User: My target is a RidA family protein from Gammaproteobacteria: MYRRKNEKIINTKAAPAAIGPYSQGVSFGNLVMTSGQLPLDPTTMAFPEGGVREQTRQSLLNLKAVLEQSGASLDTVLKTTCFLAKMEDFSVFNEVYSEFFGDSGAPARSCIQAGKLPKEALVEIEAIAYIK

The starting nanobody is: DVQLVESGGGLVQAGGSLRLSCAASGFTDRVIVAYWGRQAPGKGREWVSGINLINDAIAYASSVKGRFTISRDNAKNTLYLQMNNLKPEDTALYYCARITFNPRTGEWEDYWGQGTQVTVSS

A model of the two together, with the target as the first chain:
């Protein structure tokens, strides 16, 4: 694996395995960036039963796993980028999101409707974070 | 021509055992997961057990954990399900399935066989 000094590739079985030319996450020094986390169960590689509520929860669990493997955490996230299949789902997405990040001290956020997400996902979430 | 063919089903008394096989052929895309599902009469499909072929992780539904064992033989391209201590509620059509990914197109596909019947009598 080819990497520059101070770059580390993040890999954990607690998040969906990378299935293409990308890593689950990469760190440089104390800065961590994750790939967009689809709402796949890491073992079955299928979406949970239900809709955007269940998919948002799984995506955030996957995000949390990648961050923790790096030495970061949800508490050290600086920015999220959130992709929804349908903006009509925003209120339900936001309820689950708030369970993970809280209402005060939450990271910066962009949230947009995507044209189409991989595997017809309803949500995809990525983060930039730091290691304390 | 993608093909999944199940075998090994049948009638068995409660407490008995069966070993299911699923022969796969014709897959050219990367196979991400191989798994067993089942469908009892008048009920929806239930995920039973699977292997993540990227990282070799294995999982079982809680209803079968400790009684069923999934395995595979890569040389024969065959997935197995060893079912021990069978119960009447295990009666169902058992099917194998695969999830594939084409890295050139980004497309995901689900494939499943026609299934093999398992009937557990009391």
């Amino acid at each position: 694996m080819y990497r520059r000094k101070n770059e580390k590739i993040i890999n954990t079985k607690a998040a969906p395995a990378a299935i293409g030319p990308y890593s689950q996450g990469v760190s440089f020094g104390n800065l961590v960036m994750t790939s967009g986390q689809l709402p796949l169960d890491p073992t079955t590689m299928a979406f949970p039963e239900g809709g955007v509520r269940e998919q948002t929860r799984q995506s955030l669990l996957n995000l949390k796993a990648v961050l923790e493997q790096s030495g970061a955490s949800l508490d050290t996230v600086l920015k999220t980028t959130c992709f929804l299949a349908k903006m009509e789902d925003f209120s339900v997405f936001n309820e689950v999101y708030s369970e993970f990040f809280g209402d005060s001290g939450a990271p910066a956020r962009s949230c947009i409707q995507a044209g189409k997400l991989p595997k017809e996902a309803l949500v995809e979430i990525e983060a930039i974070a730091y290691i304390k | 021509d993608v093909q999944l063919v199940e075998s090994g089903g049948g009638l068995v008394q409660a407490g008995g055992s069966l070993r299911l096989s699923c022969a796969a052929s014709g897959f050219t895309d990367r196979v991400i997961v191989a798994y067993w599902g089942r469908q009892a009469p008048g009920k929806g499909r239930e995920w039973v057990s699977g292997i993540n072929l990227i990282n070799d992780a294995i999982a079982y539904a809680s209803s079968v954990k400790g009684r069923f064992t999934i395995s595979r033989d890569n040389a024969k391209n065959t997935l197995y399900l060893q079912m021990n201590n069978l119960k009447p509620e295990d009666t169902a059509l058992y099917y194998c399935a695969r999830i594939t990914f084409n890295p050139r197109t980004g497309e995901w596909e689900d494939y499943w066989g026609q299934g093999t019947q398992v009937t557990v009598s009391s």

How does it sit on the target?

Advisor: The structures and every effect on binding described here are computed predictions, not measurements. Numbering is sequential along each chain, not by an antibody scheme.

The nanobody sits against target loops. In CDR1, Arg30 hydrogen-bonds to the backbone of target Ile19, while Ile32 and Val33 cover target Met45. In CDR2, Asn52, Ile54, Asn55 and Ala59 meet target Pro42, Ala17, Lys13 and Thr43, respectively. Framework Trp47 rests on target Thr44, and CDR3 reaches target Ile19, Leu40 and Lys119.

User: What happens with glutamine in place of Trp108, which lies against target Ile19, Leu40 and Lys119?

Advisor: The mutant ranks far worse than the parent, the best design so far, and cannot be placed reliably. A smaller, polar side chain probably cannot cover the same nonpolar surface.

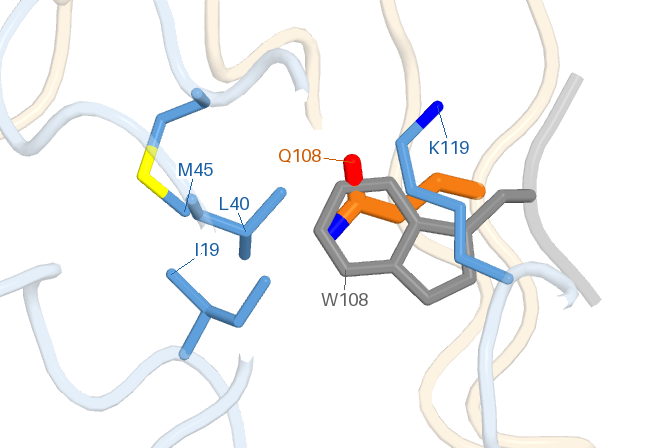
Glutamine (orange) in place of Trp108 (gray), with target Ile19, Leu40, Met45 and Lys119 (blue). Each close-up shows one of several predicted models, with close polar atoms joined by dashes; only those that persist from model to model count as bonds in the text.

User: And leucine in place of Phe101, a CDR3 contact for target Ile19?

Advisor: It ranks worse, with an uncertain position on the target. Leucine is also hydrophobic, so the ring's size or flatness may matter.

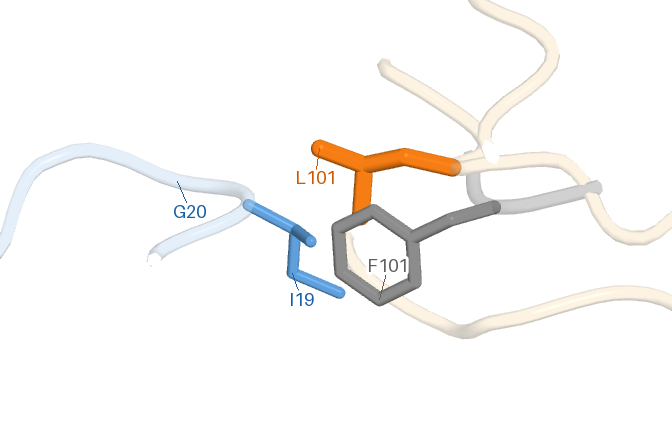
Leucine in place of Phe101, with target Ile19 and Gly20.

User: Ile99 in CDR3 only grazes target Thr44 and Met45. What about phenylalanine in its place?

Advisor: That ranks far worse, and no dependable arrangement emerges. There may be too little room for a ring.

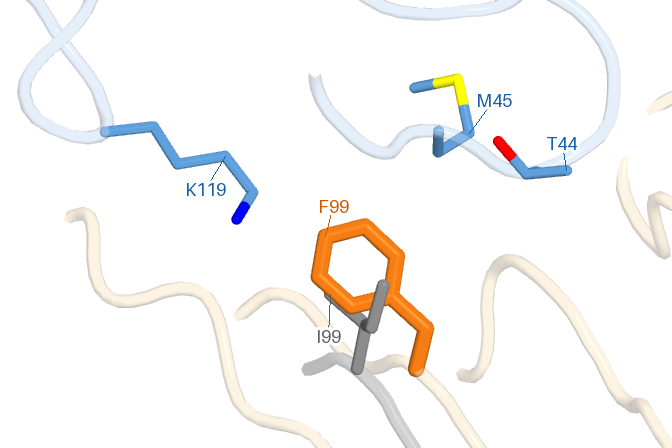
Phenylalanine in place of Ile99, with target Thr44, Met45 and Lys119.

User: What of glycine in place of Asp110, CDR3's salt bridge to target Lys119?

Advisor: The mutant ranks far worse and has no settled placement. Glycine removes the charge and may also loosen the loop, and the two effects cannot be separated here.

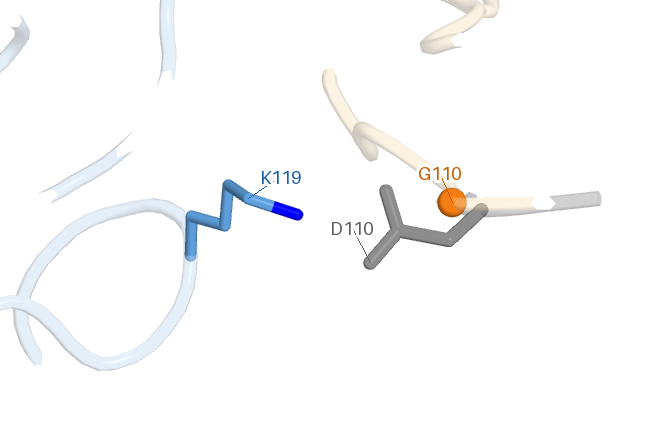
Glycine in place of Asp110, with target Lys119.

User: How about tyrosine in place of Trp108, facing target Ile19, Leu40 and Lys119?

Advisor: It ranks far worse, again without a trustworthy fit. Taken with glutamine, this suggests a need for tryptophan's broad double ring.

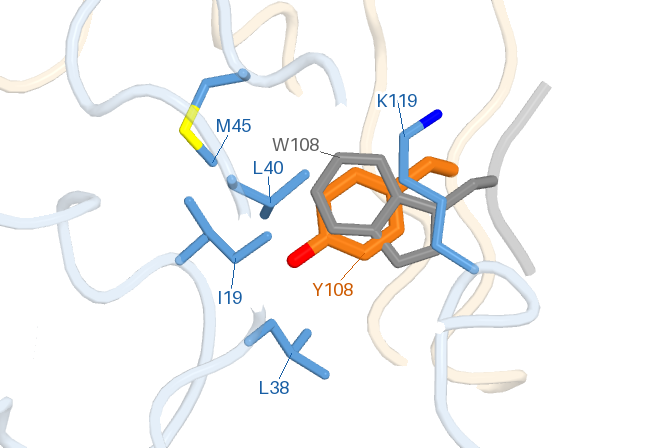
Tyrosine in place of Trp108, with target Ile19, Leu38, Leu40, Met45 and Lys119.

User: Ala57 in CDR2 just brushes target Thr43. What does arginine do in its place?

Advisor: The ranking is about the same, so the parent stays. Arg57 hydrogen-bonds to target Thr43 and the backbone of target Lys13, and binder Val33 and Asn52 gain contacts. The cost of holding a flexible, positive side chain near a lysine may offset these.

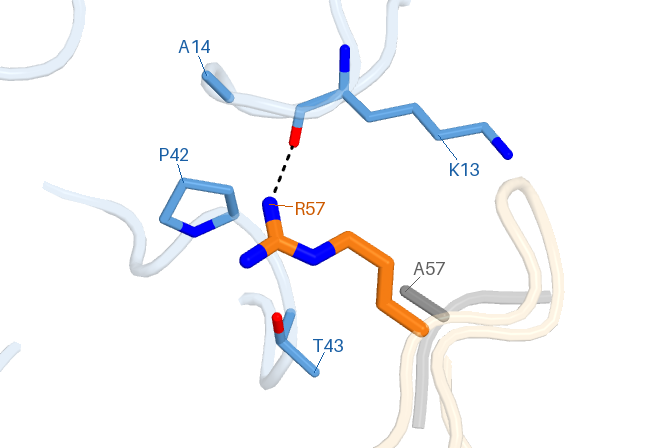
Arginine in place of Ala57, with target Lys13 and Thr43.

User: And threonine in place of that same Ala57?

Advisor: This ranks better and becomes the parent. Thr57 leans on target Lys13, probably filling space that alanine leaves open.

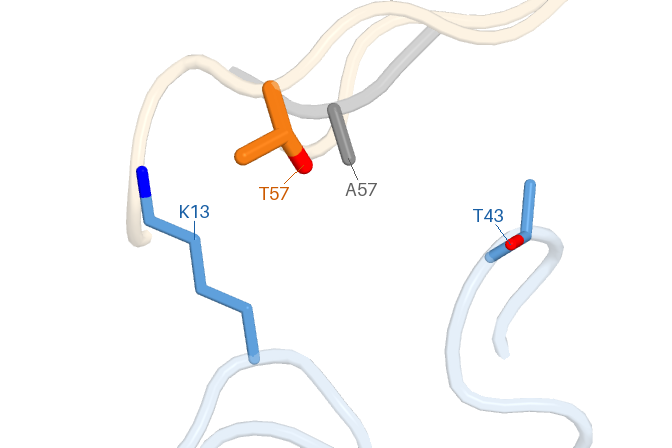
Threonine in place of Ala57, with target Lys13 and Thr43.

User: What about leucine in place of Ile99, at the edge of target Thr44 and Met45?

Advisor: Leucine ranks better and is carried forward. It settles against target Met45, apparently a better shape at the same size. Binder Val33 gains contact with target Thr44, and binder Asn52 hydrogen-bonds to the backbones of target Pro42 and Thr43. Binder Asp110 loses its salt bridge, so that pairing seems dispensable here.

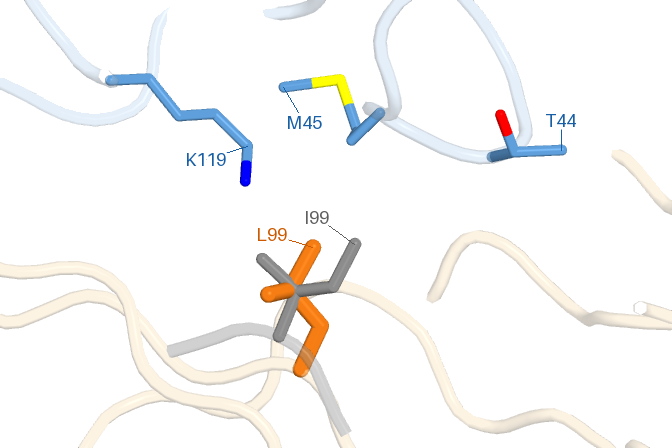
Leucine in place of Ile99, with target Thr44, Met45 and Lys119.

User: Suppose leucine goes in place of both Thr57 and Pro103. Thr57 now touches target Lys13 and hydrogen-bonds to target Thr43, while Pro103 in CDR3 skims target Ile19.

Advisor: The pair ranks better, and both replacements are kept. Leu57 lies against target Lys13 and Thr43, Leu103 only grazes target Ile19 and Gly20, and binder Asn55 gains a hydrogen bond to the backbone of target Pro42. Fuller packing at 57 is plausible, but neither replacement can be credited alone.

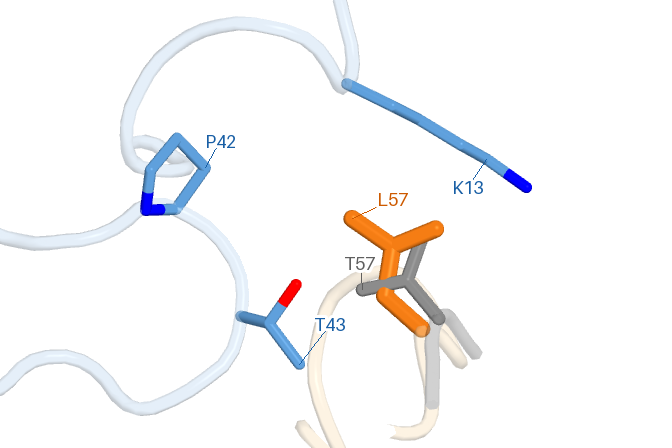
Leucine in place of Thr57, with target Lys13, Pro42 and Thr43.

User: What about isoleucine in place of both Leu57, on target Lys13 and Thr43, and Phe101, on target Ile19?

Advisor: Together they rank worse. Ile101 still reaches target Ile19, but Ile57 keeps only target Lys13, and binder Asn52 loses its hydrogen bonds to the target backbone. Branching close to the main chain may disturb CDR2, or the missing ring may be responsible.

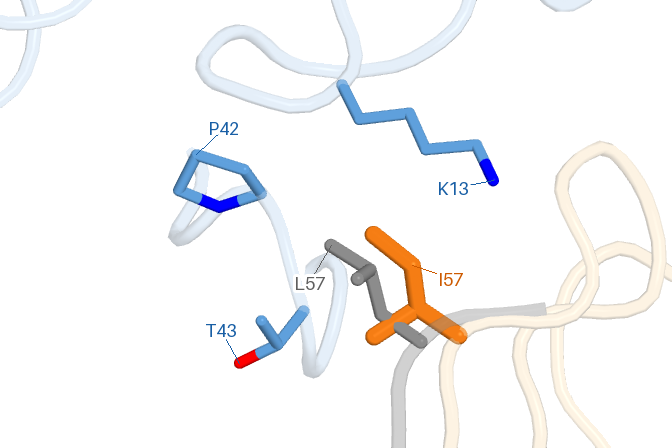
Isoleucine in place of Leu57, with target Lys13, Pro42 and Thr43.

User: Binder Asn55 rests on target Lys13, bonds to it through its own backbone, and hydrogen-bonds to the backbone of target Pro42. What if threonine takes its place?

Advisor: The mutant ranks about level and is not kept. Thr55 retains both interactions with target Lys13, so the lost bond to target Pro42 seems to matter little.

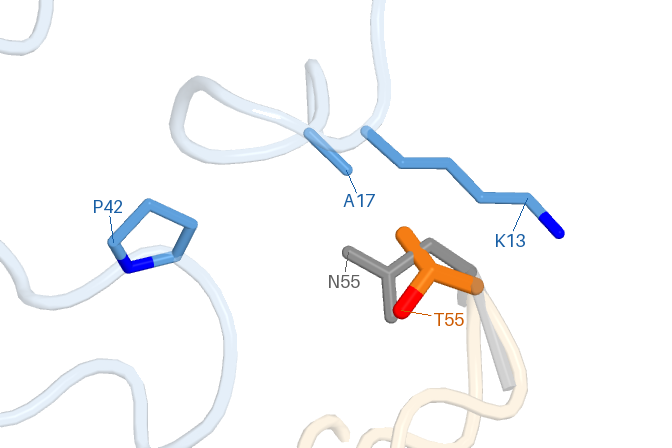
Threonine in place of Asn55, with target Lys13, Ala17 and Pro42.

User: And methionine in place of Asn52, with serine in place of Ala59? Both old residues touch target Thr43, and Asn52 bonds to the target backbone at Pro42 and Thr43.

Advisor: This ranks far worse, with no convincing docked position. Methionine's side chain cannot supply those hydrogen bonds, a likely cause, though serine may contribute.

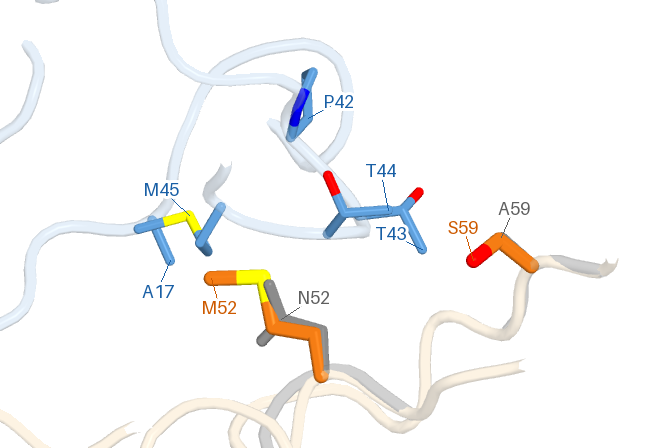
Methionine in place of Asn52 and serine in place of Ala59, laid onto the parent's pose, with target Ala17 and Pro42 through Met45.

User: What does glutamate do in place of Asn55, beside target Lys13 and Pro42?

Advisor: It ranks worse. Glu55 touches target Lys13 and Ala17, but the hydrogen bonds go and no salt bridge forms. An unpaired charge at the interface may be the cost.

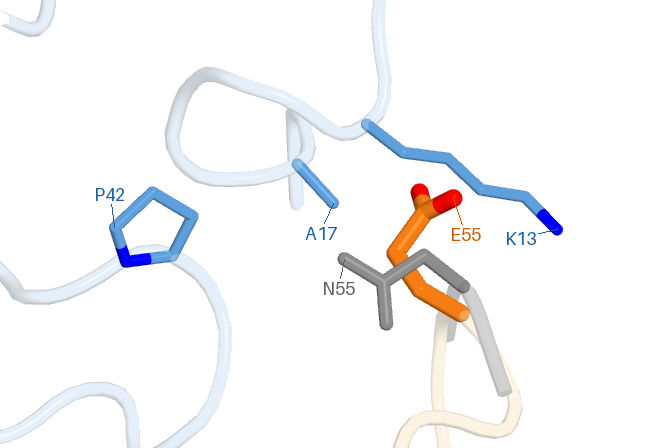
Glutamate in place of Asn55, with target Lys13, Ala17 and Pro42.

User: Consider methionine in place of Arg30, which contacts target Ile19 and bonds to its backbone, plus alanine in place of Arg104, a CDR3 residue with no consistent target partner.

Advisor: The ranking hardly moves, and the parent stays. Met30 only brushes target Ile19, and Ala104 finds no lasting contact, suggesting that neither arginine is essential.

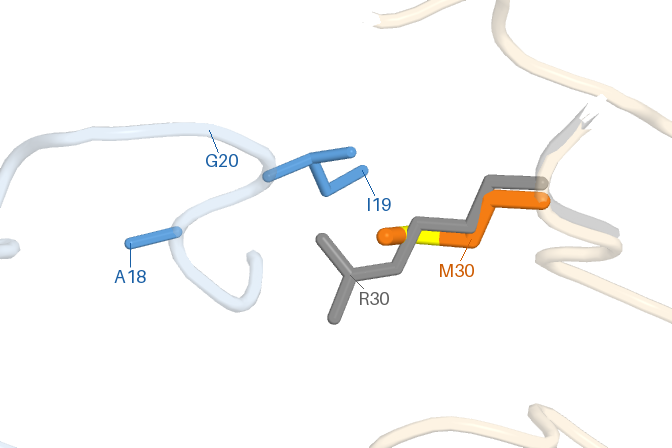
Methionine in place of Arg30, with target Ala18, Ile19 and Gly20.

User: How about methionine in place of Asn52, the partner of target Pro42 and Thr43, with valine in place of Phe101, on target Ile19?

Advisor: That mutant ranks far worse. Met52 meets target Ala17 and Met45, Val101 keeps target Ile19, and binder Ile54 and Trp108 gain contacts. However, binder positions 52 and 55 lose their bonds to the target backbone. Added packing apparently cannot make up for those bonds, the lost ring, or both.

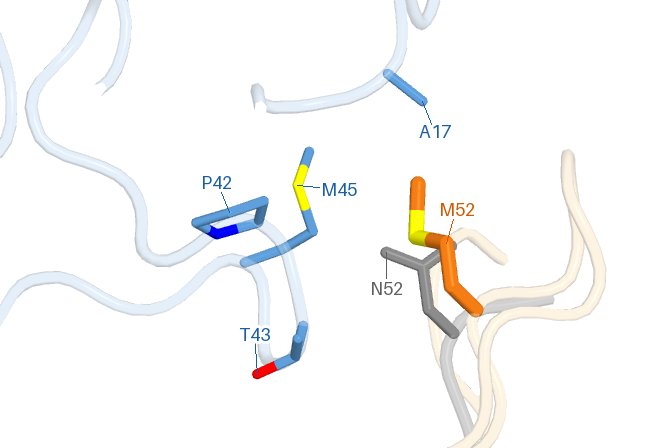
Methionine in place of Asn52, with target Ala17, Pro42, Thr43 and Met45.

User: And valine in place of Asn55, next to target Lys13 and Pro42?

Advisor: It ranks much like the parent, which stays. Val55 touches target Lys13 without hydrogen bonds, while binder Trp108 gains target Met45 and binder Leu57 loses target Thr43. Since those bonds seem optional, glutamate's drawback is more likely its charge or length.

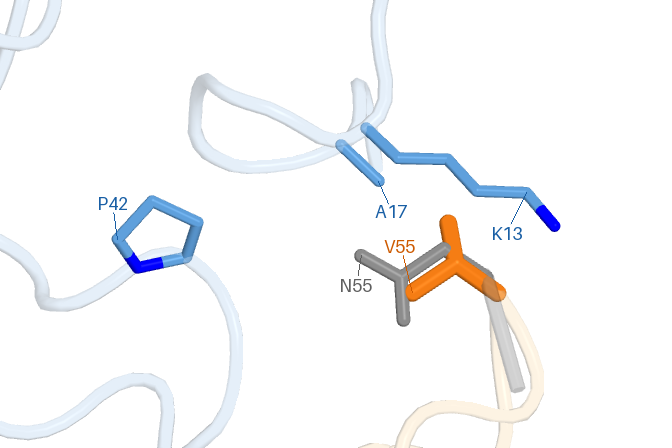
Valine in place of Asn55, with target Lys13, Ala17 and Pro42.

User: What about tyrosine in place of Arg30, at target Ile19?

Advisor: The rank is essentially unchanged, and tyrosine is not kept. Tyr30 lies on target Ile19 without the hydrogen bond. Binder Ile54 gains contact with that residue as binder Trp108 loses it, so the shifts may balance.

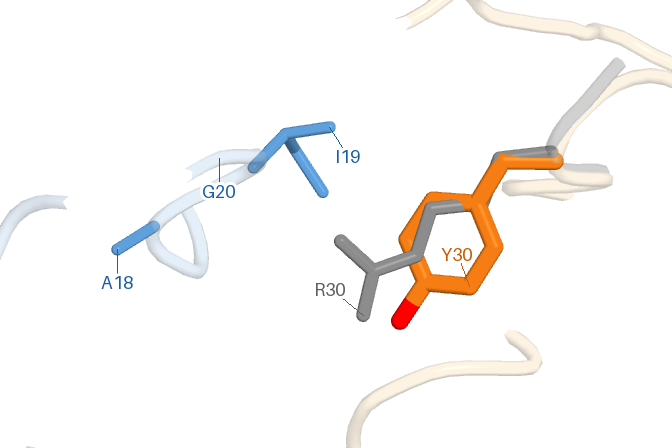
Tyrosine in place of Arg30, with target Ala18, Ile19 and Gly20.

User: Which design ranks best overall?

Advisor: The one carrying Leu57, Leu99 and Leu103 ranks far better than the start, with moderate confidence in its predicted interface. Its sequence is: DVQLVESGGGLVQAGGSLRLSCAASGFTDRVIVAYWGRQAPGKGREWVSGINLINDLIAYASSVKGRFTISRDNAKNTLYLQMNNLKPEDTALYYCARLTFNLRTGEWEDYWGQGTQVTVSS

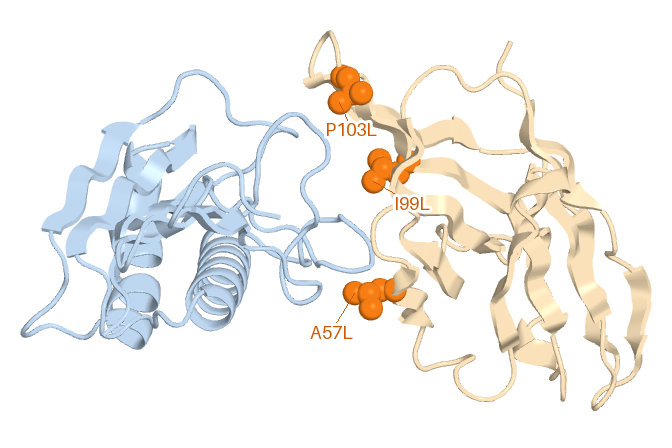
The whole final complex, with the target pale blue, the binder pale orange and side chains that differ from the start as orange spheres.

User: What does this target want from a binder?

Advisor: The predictions favor well-fitted hydrophobic cover for its loops. In CDR3, that means tryptophan at 108 over target Ile19, Leu40 and Lys119, phenylalanine at 101 on target Ile19, and leucine at 99 against target Met45 and Lys119. In CDR2, they favor threonine or leucine at 57 against target Lys13, and probably asparagine at 52 to bond with the target backbone. The evidence for Leu57 and Asn52 comes only from paired replacements.

Binder position 30 is tolerant, and 55 accepts small neutral side chains. The predictions disfavor smaller residues at 108 or 101, phenylalanine at 99, glycine at 110 and glutamate at 55.